Q: What is the target, and how does the starting design sit on it?

A: The target is a DUF3850 domain-containing protein from Lonsdalea.

Target sequence: MTVRIHQMKMSSACFNAVELGKQRAVPVDGELGCEVGDVLSLREWSIGSNFSGRECAAVITHILIVSDILPMSGNKIPDYWVMLSIRPLTKTQLVEYVLNGGGE

Starting design, a 79-residue minibinder: SYSNADEFRAIRTLAEIANPGVKFSDKQQDGMAADVRKLLKNSSKDVVRRIAEALEAFSKRNKMSPKMQAVKDLARRMA

Modelled complex:
């Protein structure tokens, strides 16, 4: 029905990697309730400088429950963490996506 | 990518405009109208046309405030 948008802070290095299409996954707390087809609003931020004003968007294409990938031994990752597969959107793509009520 | 948080806020406003289940007061619509004006200024004709269509559908579900009506009329002229 309506596209859901989740805002997140992201360090400068991570933000740049996502914007360039190099980093295509984002780990998050599963309690955020992200679903496939939702949009992430990624805001560049640092402790020293606060928000830079840079922001980009990506659509969630897949959700991996991190505990479904367990090491053969060692400590487990908390059950509530997920890895979001993402595809970055241009401004035009984001407007189209939002006005169409999302997709898949 | 976006270099302006104002544009992203305006896109969130478009998601609300497209939502058929919610009604908005005149005061809420005046804020939405300001957001849409910013998007119209920096959008291609194809995007402007899509926004105009969304505002037309919105007008069928809501009594429009004067400022939102003006934005709807503006988008139609620009389309």
């Amino acid at each position: 029905m309506t596209v859901r948008i989740h805002q997140m802070k992201m360090s400068s290095a991570c933000f740049n990697a996502v914007e360039l299409g190099k980093q295509r996954a984002v780990p998050v707390d599963g309690e955020l309730g992200c679903e496939v087809g939702d949009v992430l609003s990624l805001r560049e931020w640092s402790i020293g400088s606060n928000f830079s004003g840079r922001e980009c968007a990506a659509v969630i294409t897949h959700i991996l429950i991190v505990s479904d990938i367990l090491p053969m031994s060692g400590n487990k990752i908390p059950d509530y963490w997920v890895m979001l597969s993402i595809r970055p959107l241009t401004k035009t793509q984001l407007v189209e996506y939002v006005l169409n009520g999302g997709g898949e | 990518s976006y270099s302006n948080a104002d544009e992203f806020r305006a896109i969130r406003t478009l998601a609300e405009i497209a939502n058929p289940g919610v009604k908005f007061s005149d005061k809420q619509q005046d804020g939405m109208a300001a957001d849409v004006r910013k998007l119209l200024k920096n959008s291609s004709k194809d995007v402007v046309r899509r926004i105009a269509e969304a505002l037309e559908a919105f007008s069928k579900r809501n009594k429009m405030s004067p400022k939102m009506q003006a934005v709807k009329d503006l988008a139609r002229r620009m389309a």

All structures and outcomes here are computed predictions, not measurements. The binder's first helix lays F8, I11 and L14 against the target helix bearing L94, V95, V98 and L99, with F8 also reaching the neighbouring strands. Binder E7 pairs with target K91, while V47 and R50, on the binder's third helix, meet the same target helix. Each variant is built on, and compared with, the best design so far, called the working design.

Q: Binder L14, in the first helix, touches target V95 and L99. Is the L14M variant worse at binding than the working design?

A: No, they are predicted to be comparable, so leucine stays. Methionine keeps only the L99 contact, but is probably similar enough in size and greasiness to substitute.

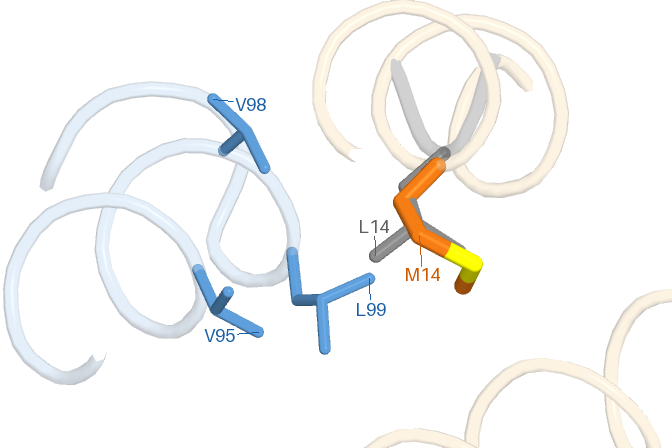
L14M beside target V95, V98 and L99, with the old side chain gray, the new one orange and target residues blue. In every panel, a dashed line is a polar contact in that particular model; only those that persist from model to model count as bonds in the text.

Q: In the third helix, V47 rests on target T92 and V95, and I51 grazes L99. Is V47N+I51M likely to make the binder stickier?

A: Yes, it is predicted to be far stickier, and becomes the working design. N47 hydrogen-bonds to the target's T92 backbone and still touches V95, while M51 settles against L99, perhaps through its longer reach. Either replacement could be responsible.

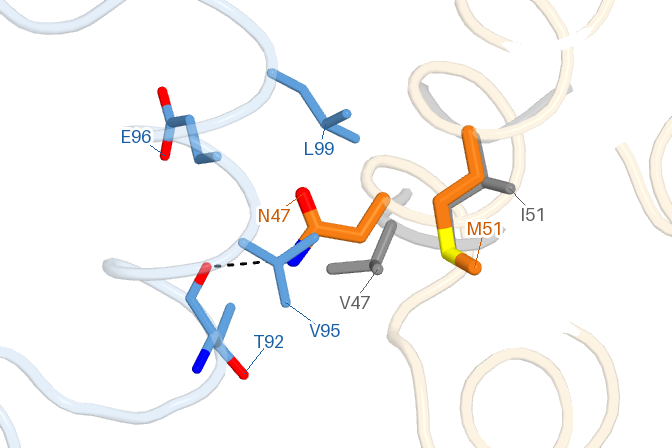
V47N+I51M with target T92, V95, E96 and L99.

Q: Binder S1 has no steady contact, and A15 touches target V98. Describe how S1Q+A15Y binds compared with the working design.

A: It is predicted to bind far more weakly and is dropped. No reliable placement emerges, so crowding by tyrosine in alanine's small space is only a guess.

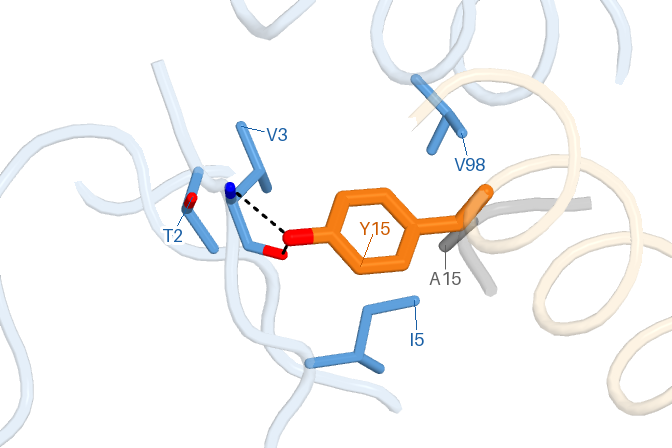
A15Y with target T2, V3, I5 and V98.

Q: Binder S3 has no stable contact, R12 meets target Q7 and pairs with E55, and L14 touches V95 and L99. Tell me whether S3Y+R12Y+L14F leaves binding better or worse.

A: Far worse in the prediction, so it is discarded. The binding position becomes uncertain. Added aromatic bulk or the missing salt bridge could be to blame.

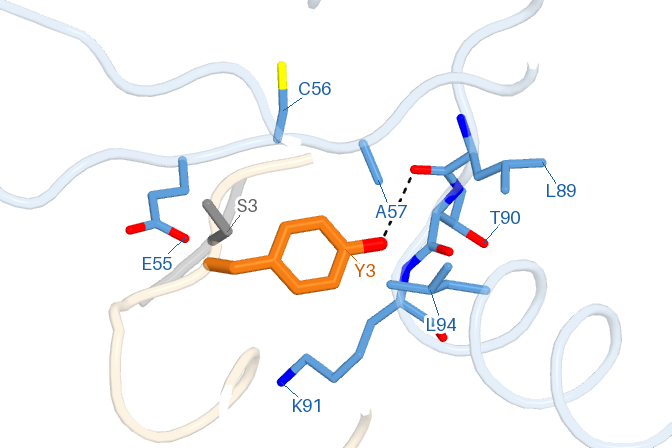
S3Y with target residues including E55, K91 and L94.

Q: Binder A18, late in the first helix, only brushes target V98. Is A18K worse at binding?

A: No, it is predicted to be better, and joins the working design. K18 lies against target V98 and L99 and hydrogen-bonds to the L99 backbone. Lysine plausibly suits this helix end because its carbon chain covers greasy residues while its amine can reach an exposed carbonyl.

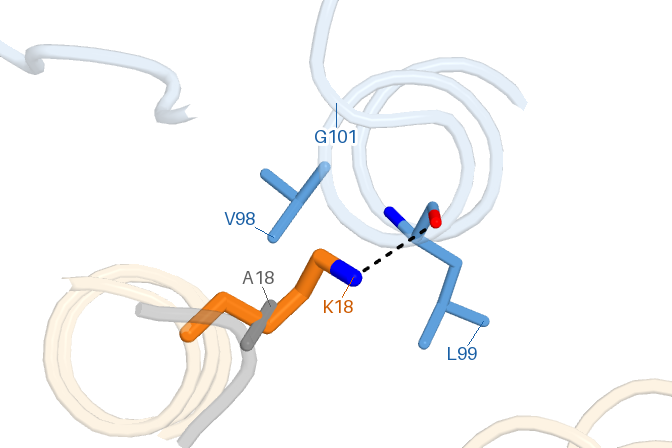
A18K with target V98, L99 and G101.

Q: Binder E7 pairs with target K91, and F8 nestles among E55, C56, A57, K91 and L94. R12 touches target I5 and Q7, bonds to S41 and E55, and sits near R43. Is E7Q+F8E+R12M likely to be stickier?

A: No, it is predicted to be far less sticky and is set aside. It has no dependable pose. Removing both salt bridges and putting an acid near target E55 could each hurt.

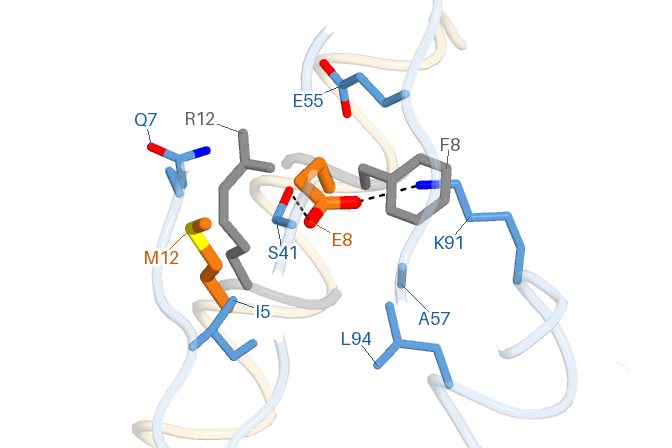
F8E+R12M with target residues including I5, E55, K91 and L94.

Q: Describe how F8R binds, given that only the ring between target E55 and L94 is replaced.

A: Far more weakly, by the prediction, so F8 stays. R8 forms a salt bridge with target E55, but approaches the like-charged R43 and gives up C56, A57, K91 and L94. The new charge pair apparently cannot repay the lost packing.

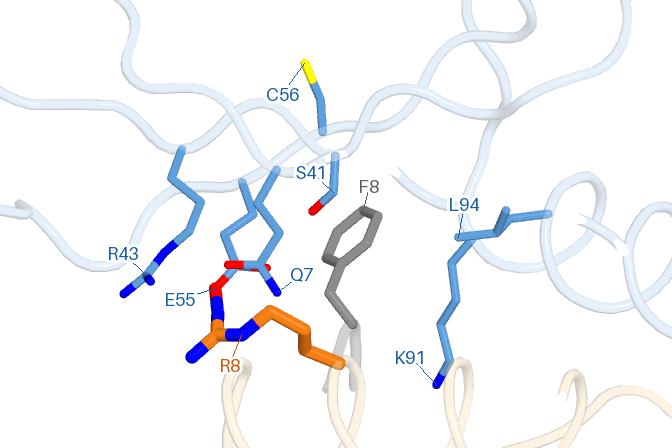
F8R with target residues including R43, E55 and L94.

Q: Binder R50 touches target L99 and hydrogen-bonds to N100. Tell me whether R50L leaves binding better or worse.

A: Neither; predicted binding is about equal, and R50 remains. Leucine rests on target E96 and L99 without the hydrogen bond, suggesting that this bond is dispensable or that packing offsets it.

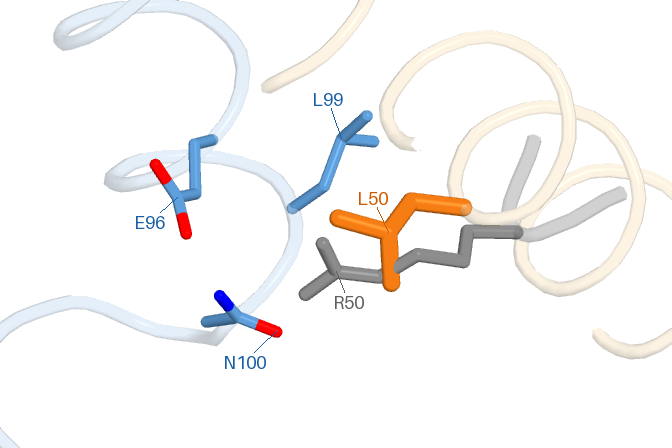
R50L with target E96, L99 and N100.

Q: Binder N4, in the opening loop, hydrogen-bonds to the target's E55 backbone. L39, in the second helix, skims V95, and M51 touches L99. Is N4H+L39Q+M51G worse at binding?

A: Yes, it is predicted to be far worse and is not kept. H4 trades the hydrogen bond for contact with target K91, Q39 still skims V95, and G51 hardly reaches L99. The lost bond, lost packing or glycine's loosening of a helix may contribute.

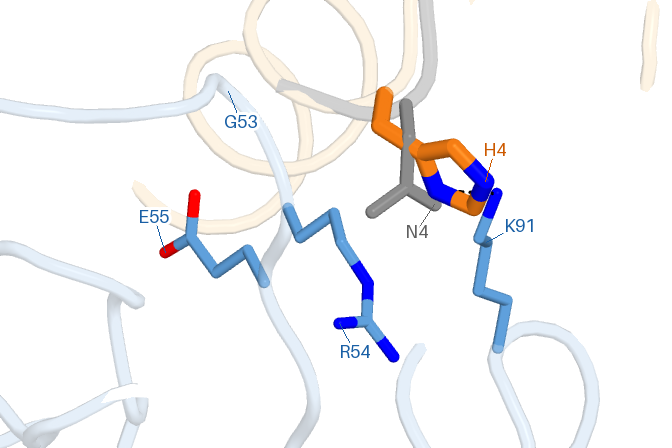
N4H with target G53, R54, E55 and K91.

Q: F8 spans target E55, C56, A57, K91 and L94. Is F8M likely to make the binder stickier?

A: No, the prediction is less sticky, so phenylalanine is retained. M8 reaches only target E55 and L94. A flexible greasy chain seems to fill this site less well than a broad, flat ring.

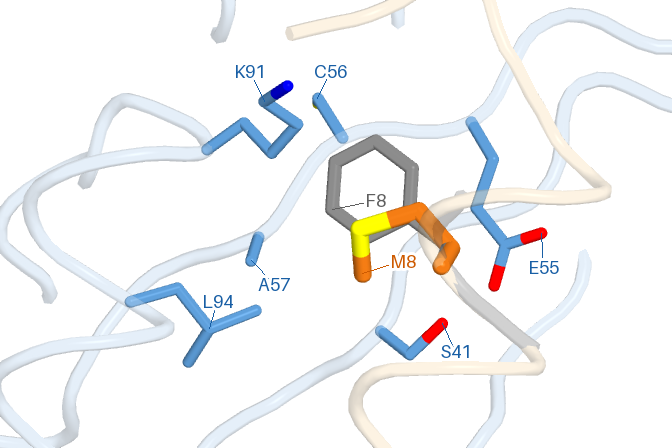
F8M with target residues including E55, C56, A57 and L94.

Q: Binder E7 pairs with target K91, A15 touches V98, and M51 touches L99. Describe how E7D+A15M+M51L binds.

A: It is predicted to bind far more weakly and goes no further. D7 keeps the salt bridge, M15 adds target V3 and I5, and L51 scarcely meets L99. Binder R12 loses target I5, Q7 and S41, possibly displaced by M15, though no replacement is isolated.

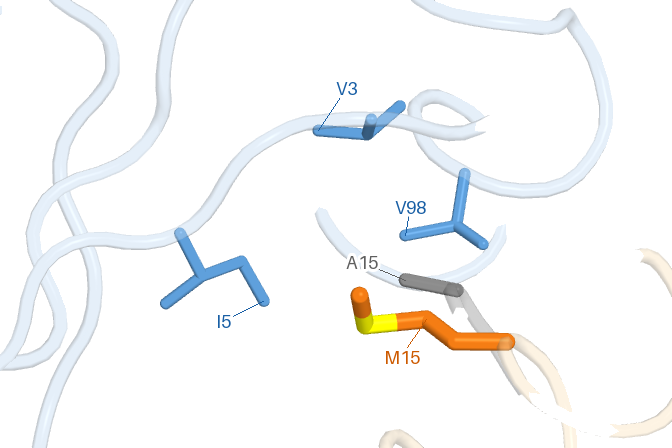
A15M with target V3, I5 and V98.

Q: F8 fills its site by target L94, R12 links the target strands at S41 and E55, and loop residue N19 touches target T2. Tell me whether F8Y+R12T+N19Y leaves binding better or worse.

A: Worse, as predicted, so the working design stands. Y8 keeps most of the ring's contacts. Y19 touches target T2, V3 and V98 and hydrogen-bonds to the V98 and G101 backbones. Short T12 hardly reaches target I5 and Q7, and losing arginine's bonds may outweigh those gains.

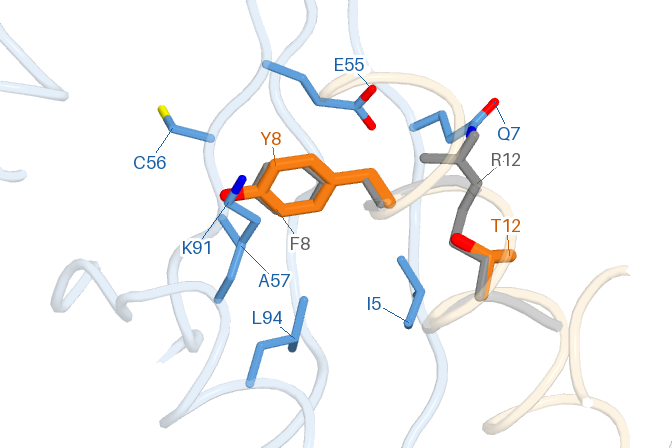
F8Y+R12T with target residues including I5, Q7, E55 and L94.

Q: Binder A5, starting the first helix, grazes target G53 and E55. N19 touches target T2, and N47 now touches L99. Is A5Y+N19A+N47V worse at binding?

A: No, it is predicted to be better and becomes the working design. Y5 lies against target R43 and G53, with a hydrogen bond between its backbone and that of G53. A19 and the restored V47 make only faint contact. Tyrosine's flat face could suit arginine and glycine, but this variant alone cannot assign credit.

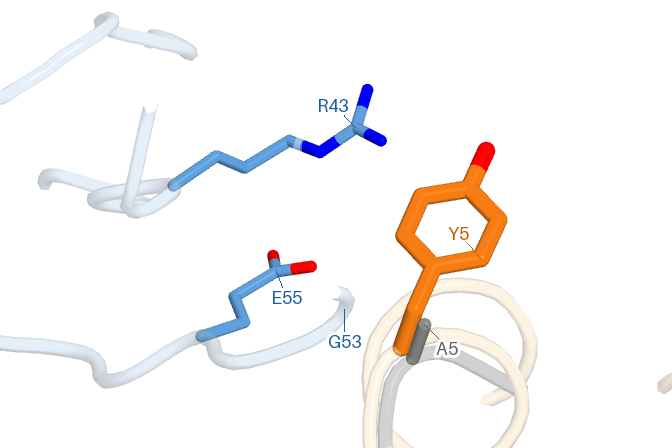
A5Y with target R43, G53 and E55.

Q: Binder N4 hydrogen-bonds to the target backbone at G53 and E55, and F8 still sits between E55 and L94. Is N4Y+F8R likely to be stickier?

A: No, it is expected to be far less sticky and is dropped. No trustworthy pose appears. F8R was already damaging alone, so the effect of N4Y is unclear.

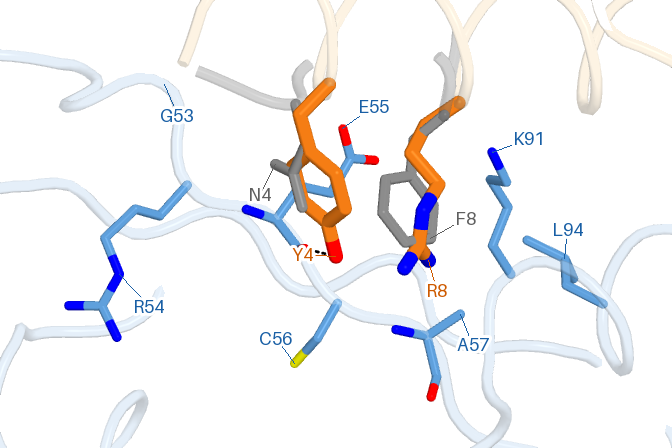
N4Y+F8R with target residues including G53, E55 and L94.

Q: F8 holds the same site, R12 bonds to target S41 and E55, and A19 brushes T2. Describe how F8W+R12Y+A19K binds.

A: Its predicted binding is far weaker, and it is left behind. W8 keeps the ring's partners, Y12 touches target I5, S41 and L94 without arginine's bonds, and K19 touches T2. Binder S3 and N4 lose their hold on target G53, so the bulkier rings may be shifting the binder.

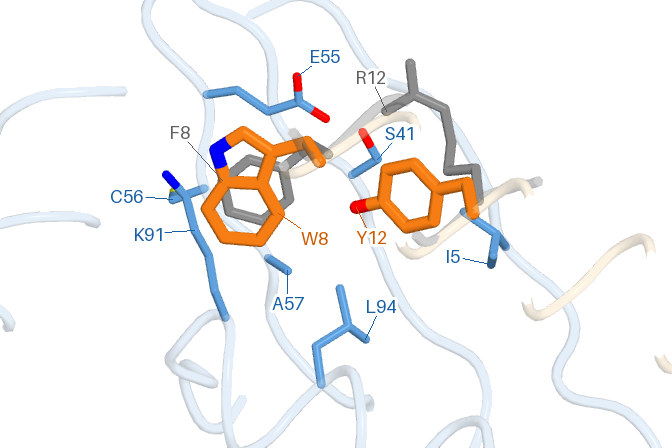
F8W+R12Y with target residues including I5, S41, E55 and L94.

Q: Binder A15 sits against target V98. Tell me whether A15V leaves binding better or worse.

A: Far worse in the prediction, so alanine stays. V15 keeps target V98 and gains I5, which binder R12 loses. The space probably admits only a small side chain, consistent with the variants carrying tyrosine or methionine here.

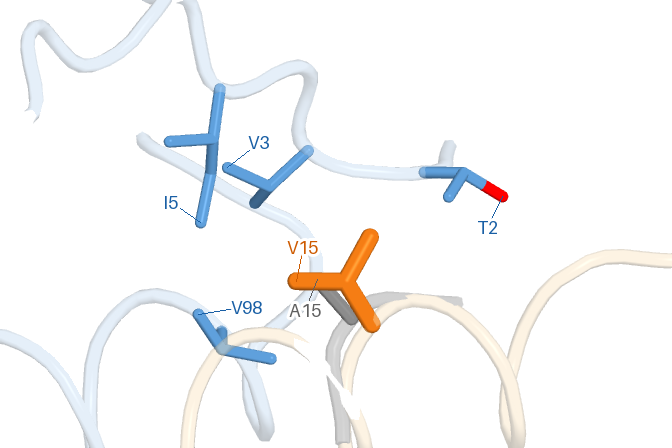
A15V with target T2, V3, I5 and V98.

Q: Binder Y5 covers target R43 and G53 and bonds to the G53 backbone. Is Y5N worse at binding?

A: Yes, it is predicted to be worse, and tyrosine remains. N5 touches only target G53, and binder N4 loses its bond to the E55 backbone. This suggests the ring helps seat this end of the binder.

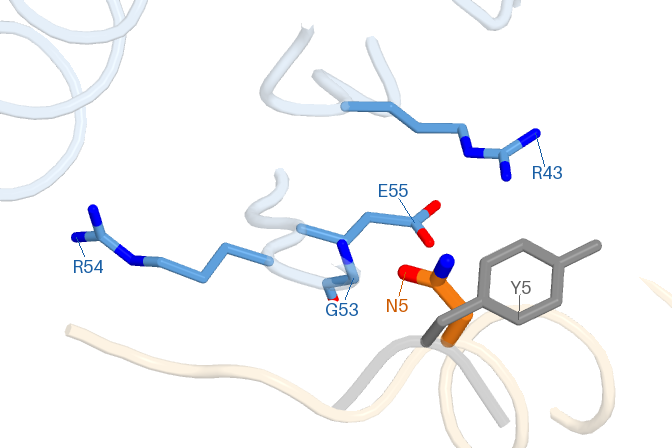
Y5N with target R43, G53, R54 and E55.

Q: Which design comes out best overall?

A: The one differing from the start by A5Y+A18K+N19A+I51M. It has a confidently modelled interface and is predicted to bind far better than the starting design.

Final design: SYSNYDEFRAIRTLAEIKAPGVKFSDKQQDGMAADVRKLLKNSSKDVVRRMAEALEAFSKRNKMSPKMQAVKDLARRMA

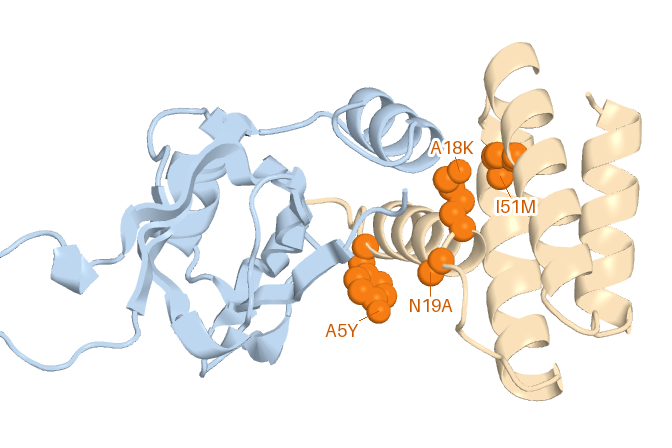
The final complex, with the target pale blue, the binder pale orange and side chains that differ from the start as orange spheres.

Q: What does this target want from a binder?

A: The predictions favor a first helix with phenylalanine at 8 between the target's strands and helix, a small alanine at 15 against target V98, and lysine at 18 at the target helix's end. Tyrosine at 5 is preferred over asparagine beside target R43 and G53. Greasy residues at 11 and 14 cover the target helix, and E7 pairs with target K91, though 11 is never varied and 7 never alone.

Arginine at 12, reaching target S41 and E55, looks worth keeping, as do N4 and M51, but their replacements all come in combinations. Position 14 tolerates methionine, and 50 tolerates leucine. The predictions argue against a charged or flexible substitute at 8, extra bulk at 15, and adding contacts at the expense of those already holding the first helix.